Mutating a minibinder against the ribonuclease VapC

The target is ribonuclease VapC from Brevundimonas: MSRADARLVSRFDGPYPRRSRSVSAVFDASVVVKWFIDDPLADAAIEARKIHGSAVAPDLMLIEAANVFRRYVVRGELEASSATENLSVIPQVVDLADHRELISEAFDLACDLNHSMTDCLYAVMARRRGLPLVTADAKLARKLHAVRDMDVRLLSSPEI

The starting minibinder is: MKKKKEEKEKKRSERILYLFLSQLASSDYNFDEIKESILKFLKKYPNYAETYKEAFEHYKDFFEYDKDKIEEIIKEIEKIIKKVK

Modelled complex:
């Protein structure tokens, strides 16, 4: 009975280091959704959560995640009840903060980079808080490497 | 096809449990706040409650500084299990 559960929870085997974890990180929707779907980077997405102290995001992230799950449901790749569960879990495991104060700075960055406003909201939050941004979007990560005071971490496979 | 869908749902459920356990072990969160979040989730989706209880019972000794708090969560999960039965 407990053998399958023991395998899942054996990742916490041994003393659990409460203070050895790194600082918090901003997570964008491209990473967060991979916690809940069958994706080649799903294990890397979970590992990224594990190695950071907490997960933070602008509250618009929940809407972006909902749109991703909606597409999976329509394509028959995710049960509708499972998608509802995912959306209920995200605010419990990610600290969602108000995006409205970020709008002006995110707009300036979006214009400078010629990139979407929503992606730049994550970058601006990370920069203002002095936190790394964890993303699965390689194009965004490349654009942000040229931006001063940005610590961007692209979700990696073992080959990177 | 139905077997592969069940495997995907099992993996998703295991990742959700892992996310809550990771949040509980995080140095940057309020323990009481995440406890309330776990219980709110389990009240809404009580089919996870027995699996969560077993996980917390298995790992409570690994949360050396919060063992009593983990036991408190287990007791609250037991109430949820009884209420659905």
């Amino acid at each position: 009975m407990s053998r399958a559960d023991a395998r899942l929870v054996s990742r916490f085997d041994g003393p659990y280091p409460r203070r050895s974890r790194s600082v918090s990180a901003v997570f964008d929707a491209s990473v967060v959704v991979k916690w809940f779907i069958d994706d080649p980077l799903a294990d890397a997405a979970i590992e990224a959560r594990k190695i950071h102290g907490s997960a933070v995001a602008p509250d618009l992230m929940l809407i972006e995640a909902a749109n991703v799950f909606r597409r999976y449901v329509v394509r028959g790749e995710l049960e509708a009840s499972s998608a509802t569960e995912n959306l209920s879990v995200i605010p419990q495991v990610v600290d969602l903060a108000d995006h409205r104060e970020l709008i002006s700075e995110a707009f300036d960055l979006a214009c400078d980079l010629n990139h979407s406003m929503t992606d730049c909201l994550y970058a601006v939050m990370a920069r203002r808080r002095g936190l790394p941004l964890v993303t699965a979007d390689a194009k965004l990560a490349r654009k942000l490497h040229a931006v001063r005071d940005m610590d961007v971490r692209l979700l990696s496979s073992p080959e990177i | 096809m139905k077997k592969k869908k069940e495997e995907k749902e099992k993996k998703r459920s295991e990742r959700i449990l892992y996310l809550f356990l990771s949040q509980l072990a995080s140095s940057d969160y309020n323990f009481d706040e995440i406890k309330e979040s776990i219980l709110k989730f389990l009240k809404k989706y009580p089919n996870y409650a027995e699996t969560y209880k077993e996980a917390f019972e298995h790992y409570k000794d690994f949360f050396e500084y919060d063992k009593d708090k983990i036991e408190e969560i287990i007791k609250e999960i037991e109430k949820i299990i009884k209420k659905v039965k």

Every structure and outcome here comes from computation, and none has been measured in an experiment.

1. Is predicted binding to the target preserved in the R15M variant? Yes, essentially preserved. In the binder's first helix, R15 lies against target W35 and I46 and forms a salt bridge with target D43. Methionine keeps only the I46 contact, and the pose shifts, so the salt bridge seems dispensable here. The starting design remains the current lead.

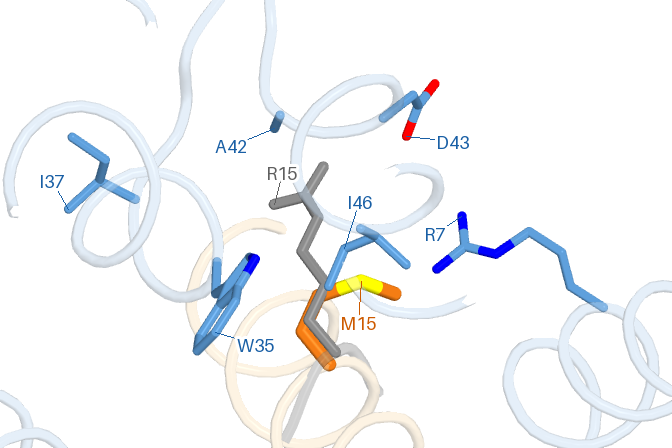
R15M, with the old side chain in gray, the new one in orange and target residues, including W35, D43 and I46, in blue. In every panel, a dashed line is a polar contact in that particular model; only those that persist from model to model count as bonds in the text.

2. Would S27L+D28G make the modelled binding worse or better? Far worse. In the loop after the first helix, S27 rests on target R19 and D28 hydrogen-bonds to target S24. The variant cannot be placed on the target with confidence. Lost polar contacts or a floppier glycine loop could be responsible, but the two mutations cannot be judged separately.

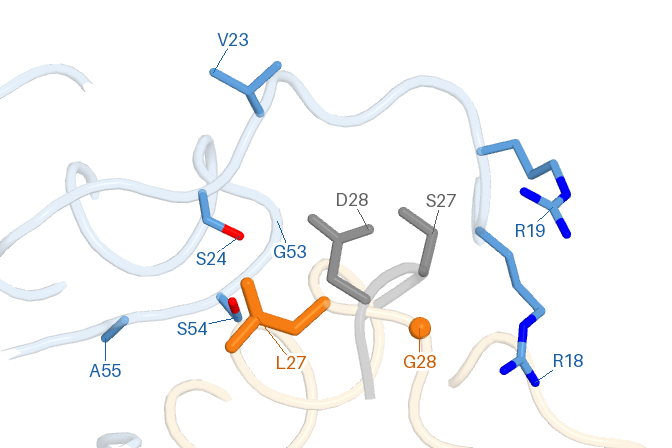
S27L+D28G laid onto the earlier pose, near target R19 and S24.

3. Does the Y18I variant gain or lose predicted affinity? It gains affinity. Isoleucine touches the same target residues as tyrosine, F12, I46 and K50, so a compact aliphatic side chain may simply fit this largely greasy patch better. The pose shifts: binder K44 gains a salt bridge with target E85, while binder K8 loses one with target D38. Y18I becomes the current lead.

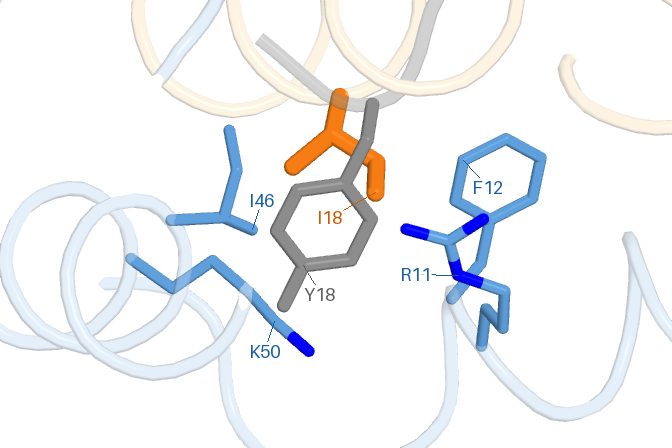
Y18I beside target F12, I46 and K50.

4. How does computed binding shift, if at all, with K10L+D28L? It shifts downward from the current lead. K10 only grazes target A4, and D28 only grazes target S54. Neither leucine finds a lasting partner, and binder Y59 lets go of target D13. Trading charges for exposed hydrophobic groups may be the cost, though these faint contacts explain little.

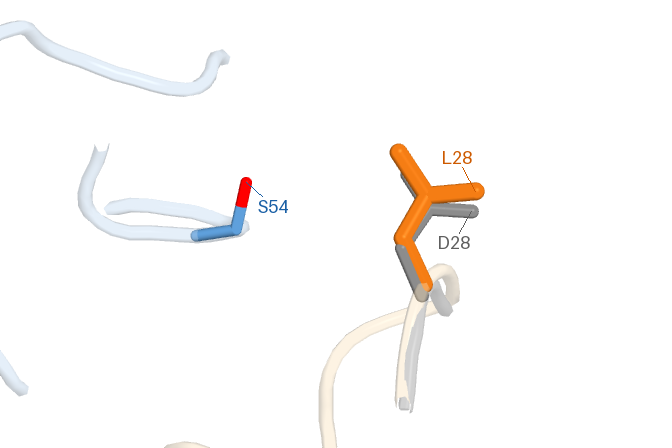
D28L near target S54.

5. Is predicted binding preserved in the K44Q variant? No, it is reduced. K44, in the binder's second helix, lies against target E85 and pairs with its charge. Neutral glutamine hydrogen-bonds to target S88 instead, apparently a poor exchange for the salt bridge. Binder Y59 also loses its contacts with target D13.

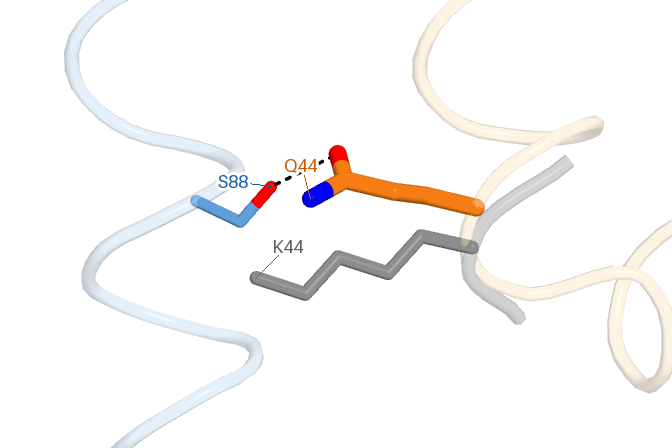
K44Q near target S88, with the old binder laid onto the new pose.

6. Would A25V be expected to make binding worse or better? Worse. At the end of the first helix, A25 sits against target P17, yet the larger valine hardly reaches it. Binder Y59 also loses its hydrogen bonds to target D13. Valine's branched side chain suits helices less well than alanine and may unsettle this end.

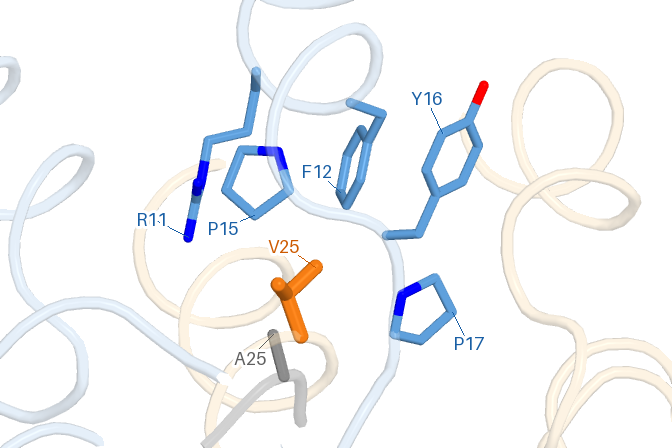
A25V beside target Y16 and P17.

7. Does the F62W variant gain or lose modelled affinity? It loses affinity. F62, in a binder loop, touches target Y16. Tryptophan keeps that contact, reaches target F12 and R18, and hydrogen-bonds to R18 through its backbone, while binder Y59 leaves target D13. The added contacts do not explain the decline, although the bigger ring may disturb its neighbors.

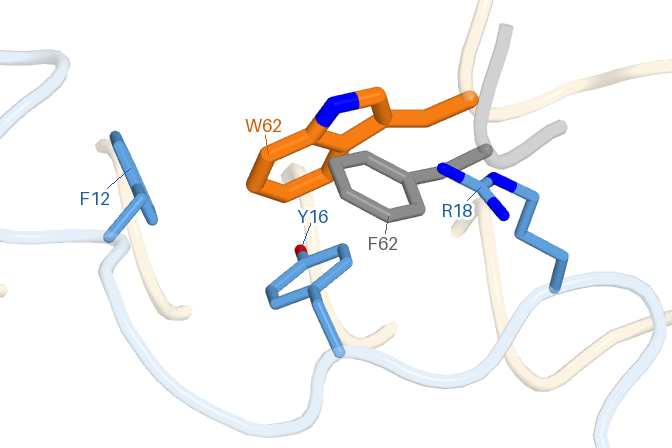
F62W among target F12, Y16 and R18.

8. Which way, if any, does predicted binding move with L17N? Sharply downward. L17, in the first helix, covers target L8 and F12, whereas asparagine holds no stable contact. The pose shifts, and binder E9 and R12 lose their hydrogen bonds to target S82. A small polar amide probably cannot replace leucine as a hydrophobic anchor.

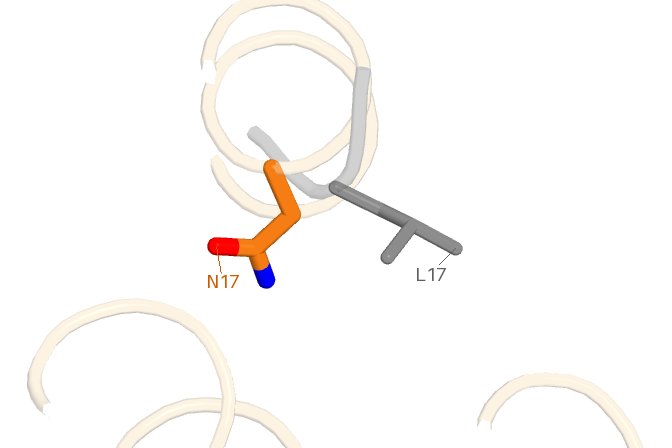
L17N, with the old binder laid onto the new pose and no target residue close enough to draw.

9. Is computed binding preserved in the R15K+T51L variant? No, it is reduced. In the current lead, R15 touches target W35 and I46 and hydrogen-bonds to the backbone of target I37; lysine keeps only I46. T51 brushes target D5 and L8, but leucine settles on neither. The salt bridge from binder K44 to target E85 also goes. Since methionine was tolerated at position 15 in the starting design, lysine cannot simply be blamed.

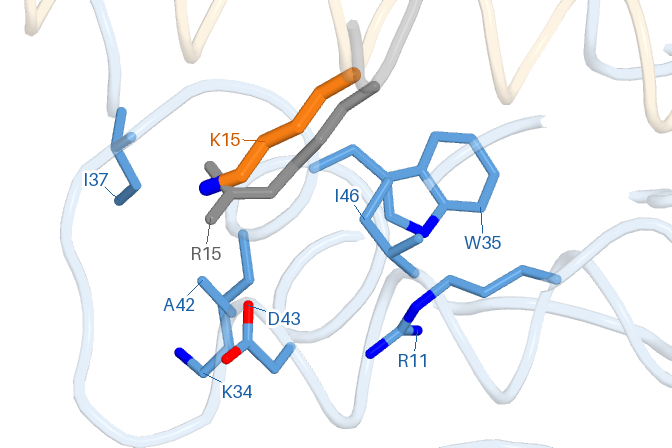
R15K near target W35, I37 and I46.

10. Would Q23R+I77V make the predicted binding worse or better? Better. Q23, in the first helix, hydrogen-bonds to target R49 and touches target V93. Arginine keeps V93, hydrogen-bonds to the backbone of target Q92 and forms a salt bridge with target D95. Binder E64 also settles onto target P15 and Y16, although binder Y59 leaves target D13. Position 77 has no lasting target contact either way, so arginine is the likelier contributor, but it is not tested alone. Both mutations join Y18I in the current lead.

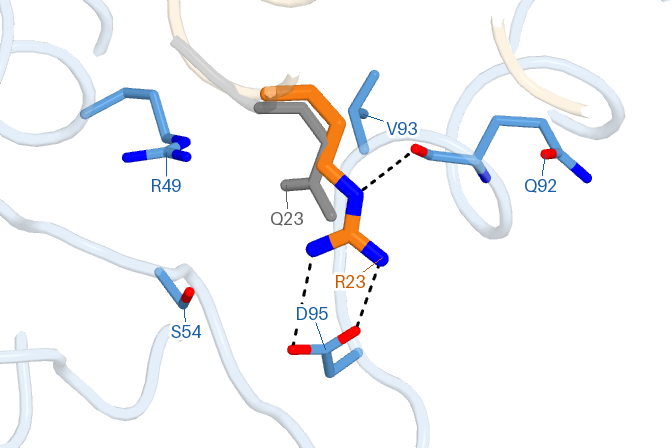
Q23R with target R49, Q92, V93 and D95.

11. Does the R23F+A55R variant gain or lose predicted affinity? It loses a great deal. Phenylalanine lies against target Q92 and V93 but can supply neither arginine's hydrogen bond nor its salt bridge to target D95. Position 55 makes no consistent target contact before or after. The pose shifts, and binder L17 leaves target F12. This fits a need for polar bonding at position 23, though A55R might also disturb the binder's fold.

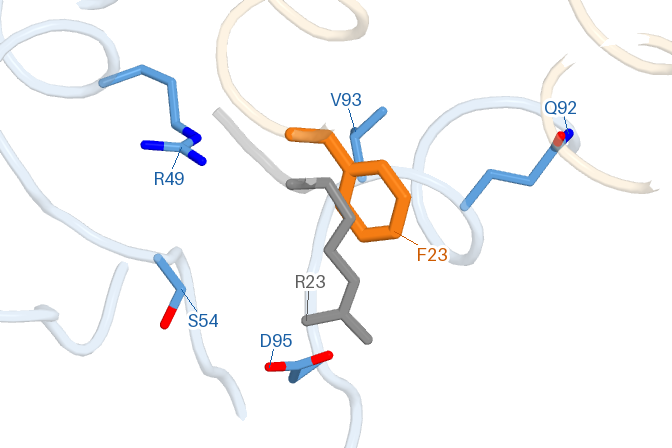
R23F beside target Q92, V93 and D95.

12. How does modelled binding shift, if at all, with L19A? It shifts downward. L19 reaches from the first helix into a pocket lined by target W35, F36, I46, R49 and V93. Alanine touches only V93, probably leaving the pocket underfilled. Binder R15 gains hydrogen bonds to the target backbone, but binder E9 and R12 lose theirs to target S82.

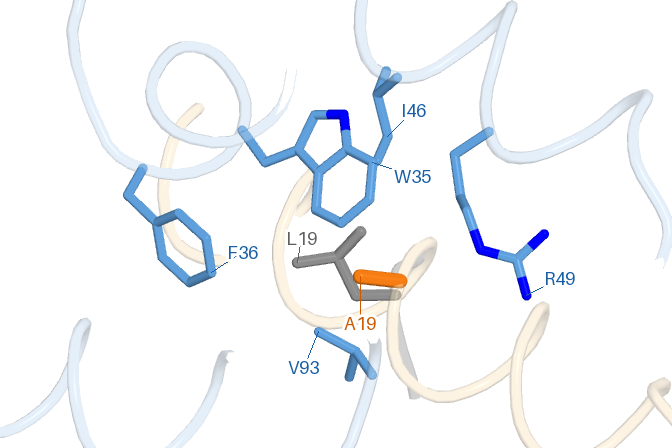
L19A among target W35, F36, I46, R49 and V93.

13. Is predicted binding preserved in the K8R+Y45F variant? No, it is greatly reduced. Arginine at position 8 touches target D38 just as lysine does. Y45, in the loop after the second helix, hydrogen-bonds to target E85; phenylalanine stays against E85 and reaches target S88, but lacks the hydroxyl for that bond. The pose shifts, and binder K44 also loses E85. This pair alone cannot tell us which mutation is responsible.

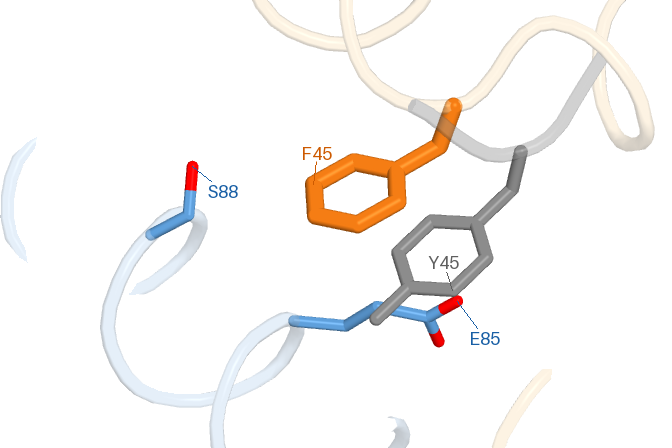
Y45F near target E85 and S88, with the old binder laid onto the new pose.

14. Would Y45F by itself be expected to make binding worse or better? Far worse. The ring still rests on target E85, but the hydrogen bond is gone, and binder E64 loses target P15 and Y16. Removing one hydroxyl is thus enough for a large decline without K8R, suggesting that its bond to E85 helps hold the binder in place.

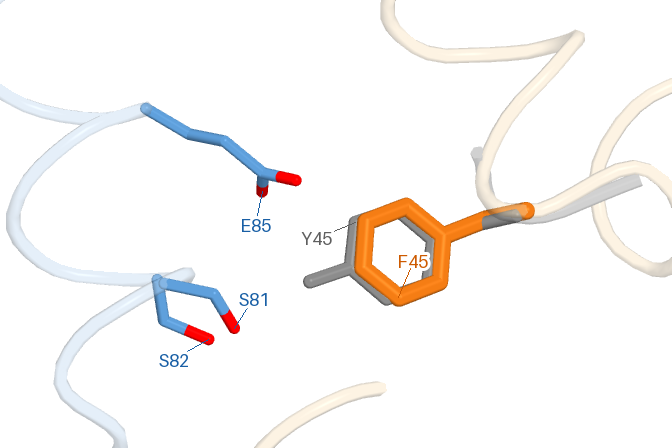
Y45F beside target S81, S82 and E85.

15. Does the K4E variant gain or lose computed affinity? Neither; it is about unchanged. Near the start of the first helix, neither lysine nor glutamate keeps in touch with the target, which probably explains why reversing the charge is tolerated. Binder L21 and A25 lose contact with target Y16 at little apparent cost. The current lead stays as it is.

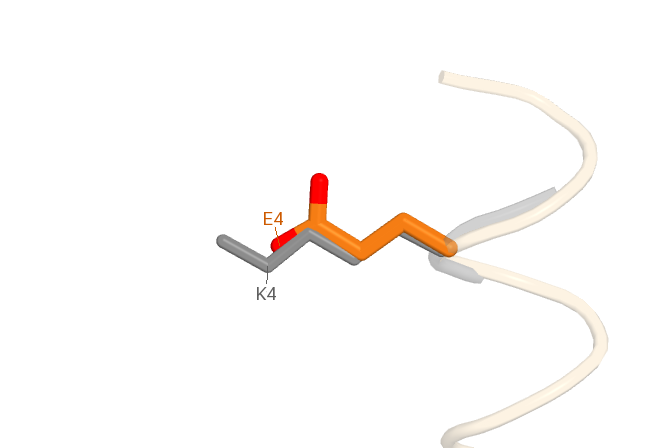
K4E, with no target residue close enough to draw.

16. Which way, if any, does predicted binding move with I16V? Downward. Both side chains touch target F36 from the first helix, but valine is one carbon smaller and may fit less snugly. Binder R12 also loses its hydrogen bond to target S82, and binder E64 leaves target P15 and Y16.

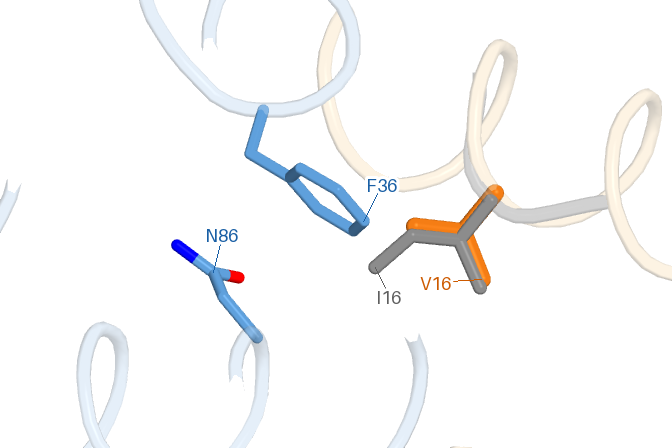
I16V beside target F36 and N86.

The best design carries Y18I+Q23R+I77V. It has a confidently modelled interface and is predicted to bind far better than the starting design: MKKKKEEKEKKRSERILILFLSRLASSDYNFDEIKESILKFLKKYPNYAETYKEAFEHYKDFFEYDKDKIEEIIKEVEKIIKKVK

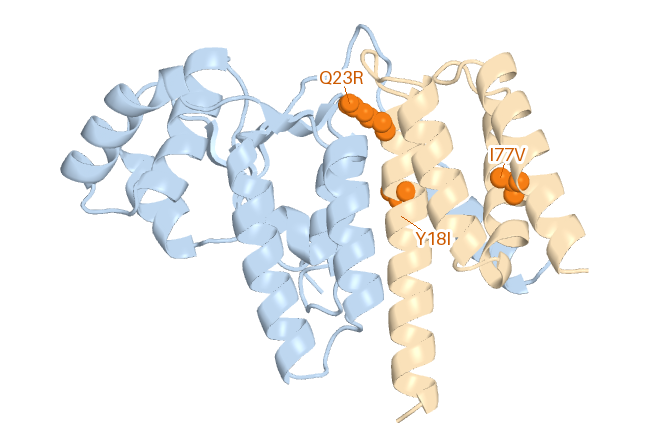
The final complex, with the target in pale blue, the binder in pale orange and side chains that differ from the start as orange spheres.

What does this target want from a binder? The predictions favor a hydrophobic stretch on the first helix: I16 against target F36, L17 over target L8 and F12, isoleucine rather than tyrosine at 18, and L19 filling the pocket around target W35, F36 and V93. Around this core, they favor polar partners for the target's acidic residues: K44 and the Y45 hydroxyl at target E85, and probably R23 at target D95. Position 4 tolerates a charge reversal, and position 15 accepts methionine in the starting design.

The predictions argue against shrinking the side chains at 16 and 19, putting asparagine at 17, removing the bonds to target E85, or adding bulk at 25 and 62. Replacing polar residues at 27 and 28 also looks risky, although those changes appear only in paired mutations.